# A minibinder on the surface of a DinB-like protein

The surface our binder covers is a patch of helices bordered by loops, with hydrophobic side chains in the middle and charged ones among and around them. It belongs to a DinB-like domain-containing protein from a Gemmatimonadota bacterium, and our sequence may be just one domain of that protein.

The target: MDPRLAPLAHTLHLNTRLLENCLAGVDDAQALRRVTPETNSMAFLVAHLADARHFLAGVLGTPLENPLAEILEYGKSQDEIGELPPLGELLAIWRRIGAHLDDTLPSIGAGRLDAESGLRFPIGDRTTLGSVAFLVQHDSYHLGQVSLLRRAFGLPAMSYR

The starting design, a 77-residue minibinder: SSLGAYIVGLGDEKYDEKSQELRKRAFEELKKIAEEKGITLNKLFHILVAKDVFFKDAKTEANLEEFISKVREVLNQ

Predicted starting complex, target first:
């Protein structure tokens, strides 16, 4: 694995487990609950995170068919999209893209990582490696939101095991 | 907050005003194409990324026309 990619890959691998841990004991009703109309539910955040990881796979040149691409719409609020799959199905999609990245990241070479991605992310590095770094940060940002919602709904802190 | 990775480089301050205007127009054309094809804009973005289709060189009207033509081509495959 490219040594610049290795710490990012370890973070993605960790976050795959942590998101599942964060949703342990959450039923479908809780997963759809929103604290205010302006906030996203835990279910939406799981779908959003899975969607972003499929996008990352495309940027890396290892696309995986994204079952959530039809449901999610850019710039739309959670109220404006179609009905989300049940939480168990969302987590199965999440596990599948997590395993896909675990399997494919070791093969991504410096040529791909140093190439410009052509994407605009709010990060100074416009290369494919920069896109990976941003999407890793995005991963952790939304995991924090799910973790906060878990606590807000009266569930104990997520496990790191 | 949005991960809508803008295939067209929308709003990037490194581009001059003409390039930014062409990129804004490209984004609006993608919205029209997605609606025309009956898919979400998000679905369109995933298709374009998977096919390595980006609006990299946005300096002229011809660049915009070429980009939109490429988008339509990959959607007809």
């Amino acid at each position: 694995m490219d040594p610049r990619l290795a710490p990012l890959a370890h973070t993605l691998h960790l976050n795959t487990r942590l998101l599942e841990n964060c949703l342990a004991g959450v039923d479908d009703a809780q997963a759809l609950r929103r604290v205010t109309p302006e906030t996203n539910s835990m279910a939406f955040l799981v779908a959003h995170l899975a969607d972003a990881r499929h996008f990352l796979a495309g940027v890396l040149g290892t696309p995986l068919e994204n079952p959530l691409a039809e449901i999610l719409e850019y710039g739309k609020s959670q109220d404006e999209i179609g009905e989300l799959p049940p939480l168990g199905e969302l987590l199965a999609i999440w596990r599948r893209i997590g395993a896909h990245l675990d399997d494919t990241l070791p093969s991504i070479g410096a040529g791909r990582l140093d190439a410009e991605s052509g994407l605009r992310f709010p990060i100074g590095d416009r290369t494919t490696l920069g896109s990976v770094a941003f999407l890793v940060q995005h991963d952790s940002y939304h995991l924090g939101q799910v973790s906060l919602l878990r606590r807000a709904f009266g569930l104990p802190a997520m496990s790191y095991r | 907050s949005s991960l809508g990775a803008y295939i067209v480089g929308l709003g990037d301050e490194k581009y001059d005003e003409k390039s930014q205007e062409l990129r804004k127009r490209a984004f609006e054309e993608l919205k029209k194409i997605a609606e025309e094809k009956g898919i979400t804009l998000n679905k369109l973005f995933h298709i374009l990324v998977a096919k390595d289709v980006f609006f990299k060189d946005a300096k002229t009207e011809a660049n915009l026309e070429e980009f939109i033509s490429k988008v339509r081509e990959v959607l007809n495959q």

Nothing here is measured: the structures are computed, and every effect on binding is a judgment drawn from the predicted interface. At each step we mutate the best design so far, which we call the parent. Mutations are always in the binder.

## The edge of the site and helix 3

We begin with S2A+F54E. The binder's S2 lies against target Y74, and its loop residue F54 rests on target G118 and L119. The pair is predicted to be tolerated, with no gain, so the parent stays. A2 now meets target F121, while E54 touches S117 and hydrogen-bonds to the G118 backbone. This edge seems able to trade a hydrophobic contact for a polar one.

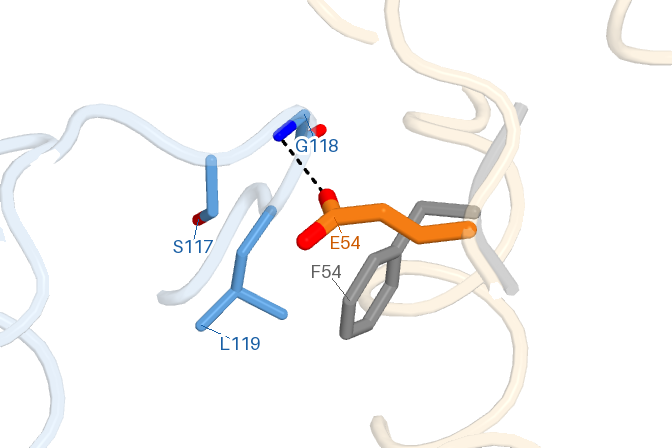
F54E beside target S117, G118 and L119, with the old side chain gray, the new one orange and the target's residues blue. Throughout, dashed lines are the polar contacts of just the one model drawn; the text follows the consensus of the predictions, so the two can differ.

Step 2 is N42Q+F54H. N42, in helix 3, hydrogen-bonds to target D51 and touches L72, while F54 covers the same target loop as before. Predicted binding is about unchanged, and we keep the parent. Q42 retains the D51 bond and also reaches the backbone of target Y74, and H54 still touches G118. Keeping an amide at 42 probably preserves that position's job.

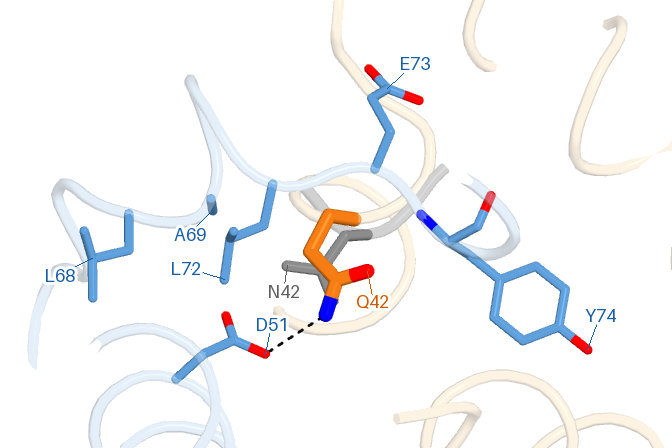
N42Q among target D51, A69, L72 and Y74.

Next comes H46K+A50F, both in helix 3. H46 hydrogen-bonds to target D51 and N66 and nestles against H54, F55 and A69; A50 sits on target P63. This variant is a far poorer predicted binder, and no reliable binding arrangement emerges. Lysine may fail to replace a ring that both packs and hydrogen-bonds, or phenylalanine may be too big for alanine's place.

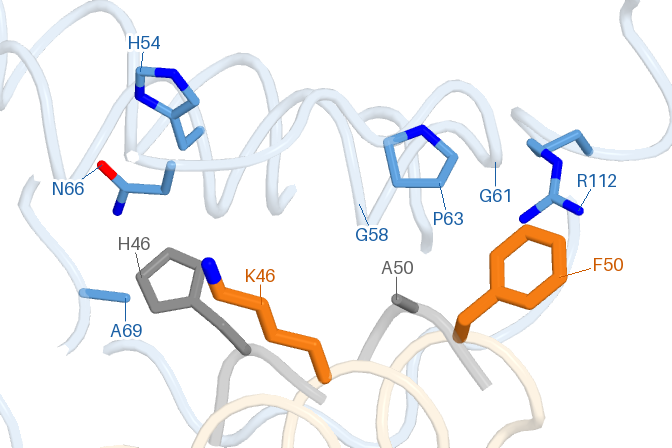
H46K+A50F near target H54, P63, N66 and A69.

## The loops flanking helix 1

In step 4 we have D12S+E13N. D12 touches target R120 and forms a salt bridge with R126, whereas E13 has no lasting partner. The mutations are predicted to be very damaging, leaving the binder's placement uncertain. Removing negative charge beside the target's arginines is a plausible cause.

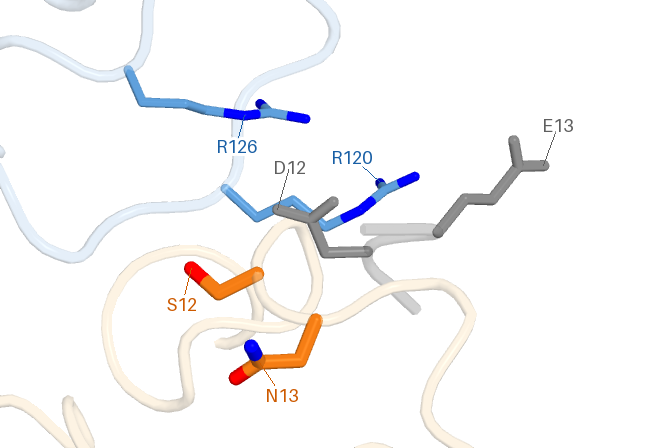
D12S+E13N laid onto the parent's pose, near target R120 and R126.

Now take S2F+G11W. S2 touches target Y74, and the backbone of G11 hydrogen-bonds to target R120. The variant underperforms in silico. The binder sits differently, with F2 among target H48, D51, A52, F55 and H138, and W11 against F55, L119 and F121. The big rings find partners, but perhaps only by displacing a better arrangement.

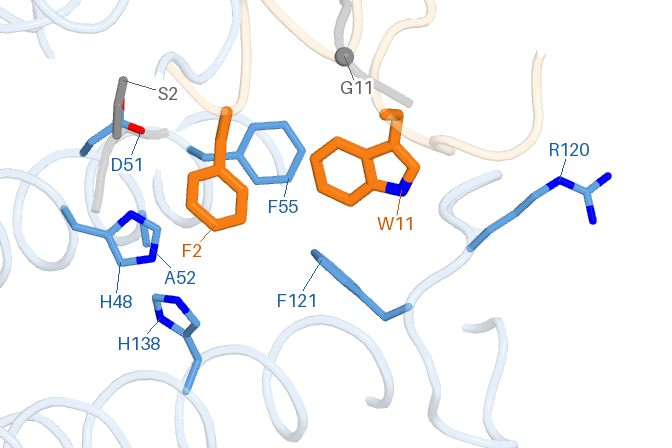
S2F+G11W with the old binder laid onto the new pose, near target H48, D51, F55, R120 and F121.

## Helix 3 and the target's acidic residues

Step 6, E13Q+H46R, changes the unpartnered E13 and the histidine that bridges target D51 and N66. It is predicted to impair binding. R46 makes a salt bridge with D51 and touches F55, but loses N66, H54 and A69; Q13 contacts nothing consistently. A charge pair may be a poor exchange for the histidine's fit, though we cannot exclude an effect of E13Q.

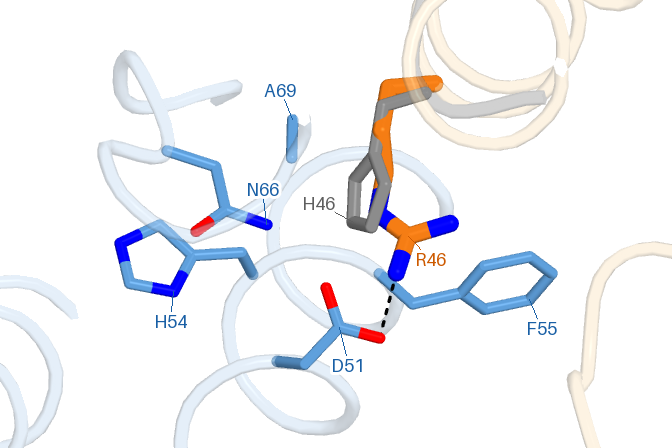
H46R among target D51, H54, F55, N66 and A69.

With K43D+A50Q, we change a lysine that pairs with target E65 and lies along A69 and E70, plus the alanine on P63. The prediction is a large loss of binding, with no dependable pose. Aspartate would face like charges on the target's glutamates, and glutamine may crowd P63. Either could be responsible.

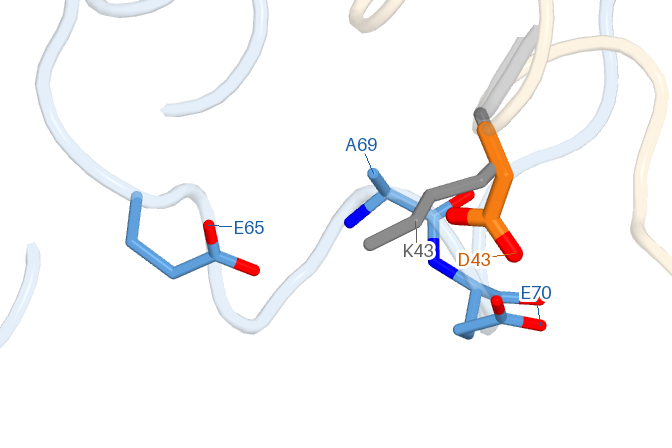
K43D laid onto the parent's pose, by target E65, A69 and E70.

Step 8 is I39L+K43V. I39 is a loop residue without a regular target contact, and K43 is again the partner of target E65. This too is predicted to be very harmful, and the complex cannot be placed with confidence. Both replacements of K43 remove a long, positive side chain, which suggests that the acidic loop favors one, although neither is tested alone.

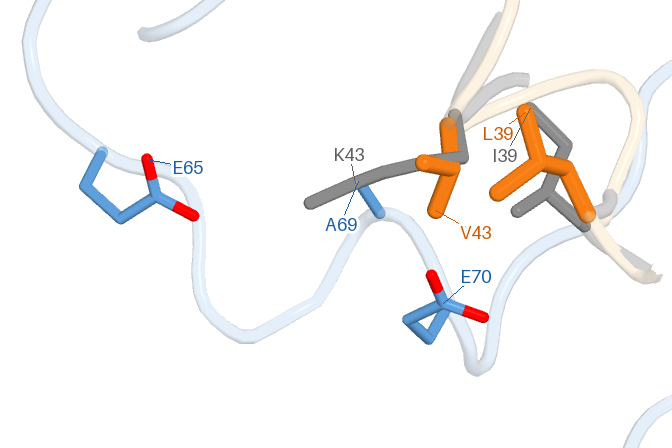
I39L+K43V laid onto the parent's pose, by target E65, A69 and E70.

## The binder's N-terminus

That brings us to S2P+A5L. S2 rests on target Y74, while A5, in helix 1, makes no persistent contact. The pair is predicted to improve binding greatly, and it becomes the parent. L5 now lies against Y74, and P2 only grazes H48 and Y74. The binder's T40, L41 and N42 also gain backbone hydrogen bonds to target E70 or E73. Leucine probably helps bury the tyrosine, and proline may steady the start of helix 1, but the credit belongs to the pair.

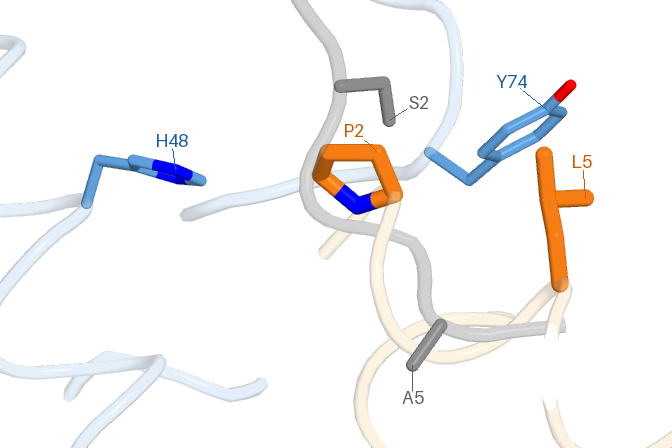
S2P+A5L with the old binder laid onto the new pose, beside target H48 and Y74.

On this parent we try L3A+H46M. L3 fills a pocket formed by target A52, F55, F121, L135 and H138, and H46 still bonds to D51 and N66. The variant badly underperforms in silico and has no trustworthy pose. Alanine would leave the pocket underfilled, and methionine cannot reproduce histidine's hydrogen bonds, so both are suspects.

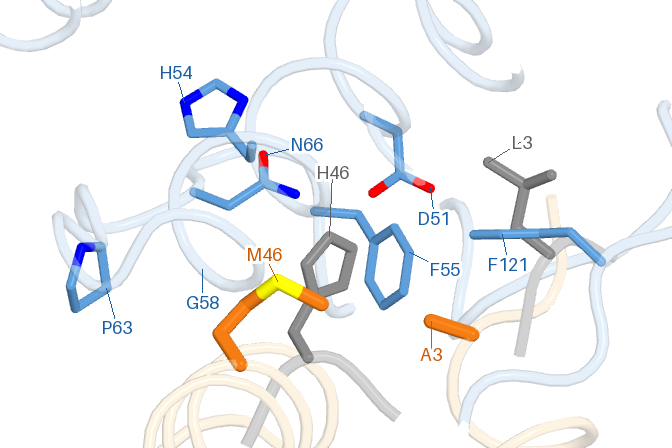
L3A+H46M near target D51, H54, F55, N66 and F121.

Step 11 is S1G+Q20L. S1 brushes target D51 and Y74; Q20, in helix 2, has no regular partner. These mutations are predicted to be harmless but bring no benefit, so we leave them behind. G1 skims target H48 and H138, and L20 stays out of contact, as we might expect of peripheral positions.

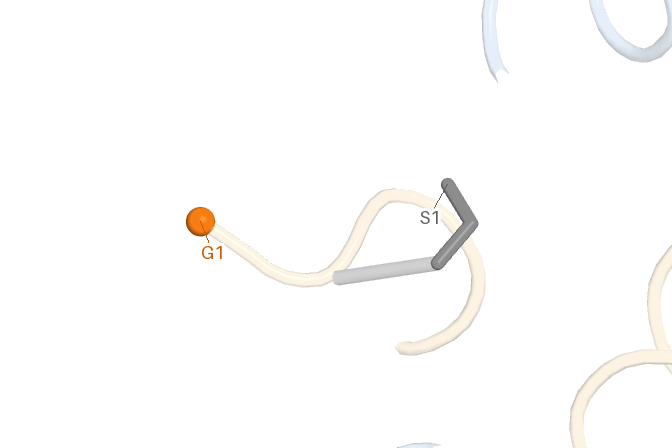
S1G with the old binder laid onto the new pose, and no target residue close enough to be drawn.

Then comes L3K+I39R, changing the leucine in the pocket and an isoleucine that now just reaches target E70. Predicted binding holds about level, and the parent is retained. K3 keeps contact with target F55 and forms a salt bridge with D51, while R39 only brushes E70. Lysine's long chain and new charge pair may offset the lost packing, which alanine could not do.

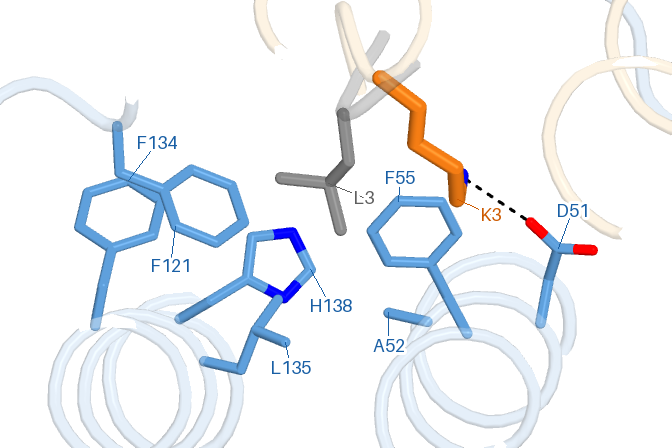
L3K among target D51, A52, F55, F121 and L135.

## Helix 1 and the start of helix 3

In I7E+L41F, the outgoing I7 lightly touches target F55, G118 and L119. L41 leans on target Y74 and makes a backbone hydrogen bond to E73. The result is a poorer predicted binder. F41 keeps those contacts, and E7 bonds to the backbone of target F121, but the binder's Y6 loses its backbone bond and packing with R120. A charge beside this hydrophobic patch may unsettle helix 1.

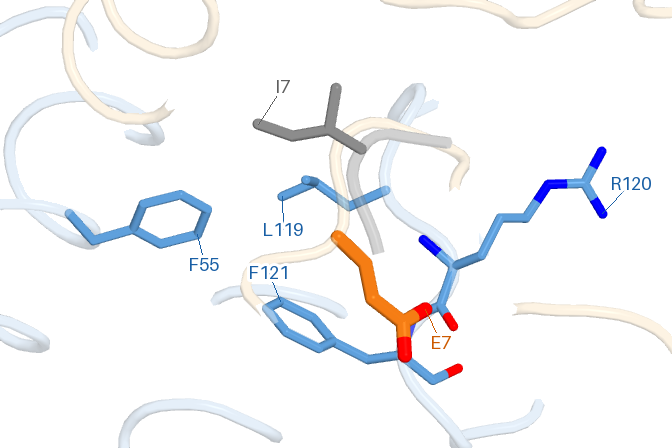
I7E near target F55, L119, R120 and F121.

Step 14 pairs T40Y+L41H. T40 hydrogen-bonds to target E70 and the A69 backbone, next to where L41 covers Y74. The change is predicted to impair binding severely. Y40 lies against target E70, I71 and E73 without threonine's hydrogen bonds, and H41 keeps the E73 bond but leaves Y74. Farther off, the binder's L3 loses target A52 and L135. This corner seems to need its close polar fit, its cover over Y74, or both.

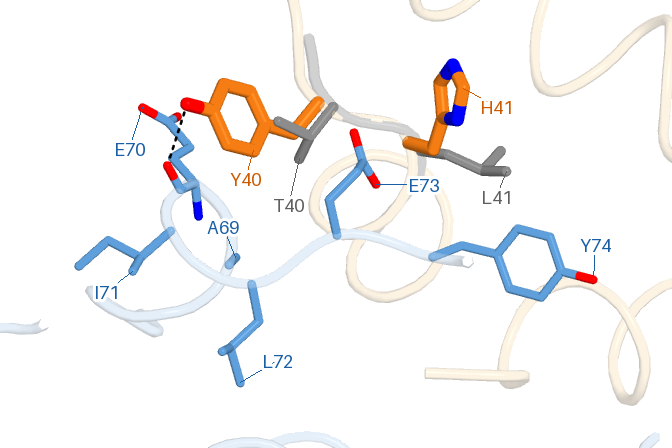
T40Y+L41H along target A69, E70, I71, E73 and Y74.

## Helix 1 and its neighboring loops

Now consider S1G+V8I. S1 has only glancing contact with target D51 and Y74, and V8 has no consistent contact. The variant outperforms the parent in silico and takes its place. G1 grazes target H48, and I8 still has no partner. Elsewhere, the binder's I7 settles onto target F55 and N42 gains a bond to the L72 backbone. Since S1G with Q20L made no difference, V8I may be helping indirectly, but the mutated residues' own contacts do not explain the gain.

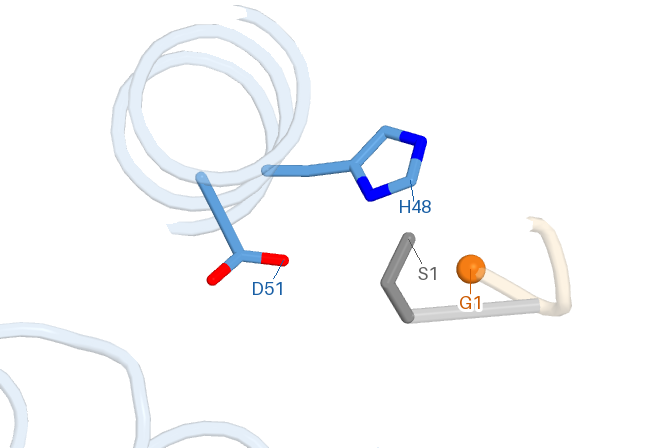
S1G near target H48 and D51.

Step 16 is I7M+E13F, where I7 sits on target F55 and E13 remains unpartnered. It is predicted to be harmful. M7 touches F55 and L119, F13 finds no partner, and the binder's N42 loses its bond to target L72. The contacts offer little explanation; losing the glutamate could matter as much as changing the isoleucine.

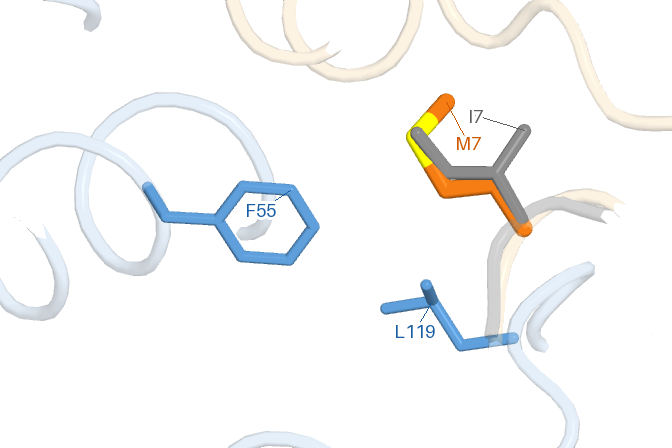
I7M beside target F55 and L119.

In D12G+E13A, neither original residue has a stable target contact in the current parent. The pair is predicted to be highly damaging. G12 just brushes target R120 and A13 has no partner, while distant salt bridges disappear, from binder K43 to target E65 and from binder D52 to target R112. As in step 4, the loop loses negative charge, so long-range attraction or loop shape may matter even without direct contact.

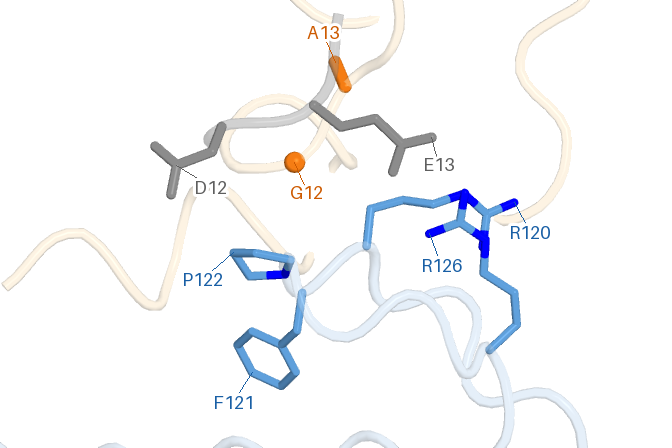
D12G+E13A near target R120, F121, P122 and R126.

## What this surface asks of a binder

The best design carries S1G+S2P+A5L+V8I. It is a far better predicted binder than the start, and its interface is modelled with confidence.

Its sequence: GPLGLYIIGLGDEKYDEKSQELRKRAFEELKKIAEEKGITLNKLFHILVAKDVFFKDAKTEANLEEFISKVREVLNQ

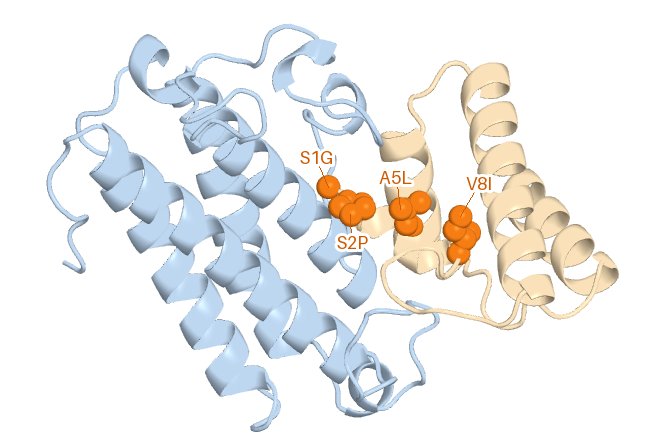
The final complex, with the target pale blue, the binder pale orange and the side chains that differ from the start as orange spheres.

The predictions favor hydrophobic cover for target Y74, supplied by binder P2, L5, F27 and L41. They also favor covering target F55 and its neighbors with L3, I7 and V49, while Y6 lies along target R120 to P122. Position 3 accepts a lysine that reaches target D51, and binder position 54 tolerates polar replacements.

Around helix 3, the favored pattern is a small hydrogen-bonding threonine at 40, an amide at 42 for target D51, lysine at 43 for target E65, histidine at 46 between target D51 and N66, and alanine at 50 against target P63.

Because the mutations come in pairs, the warnings are provisional. The predictions argue against large aromatics at binder positions 2 and 11 together, bulk at 40 or 50, replacing I7, L41, K43 or H46, and stripping the acidic residues from 12 and 13.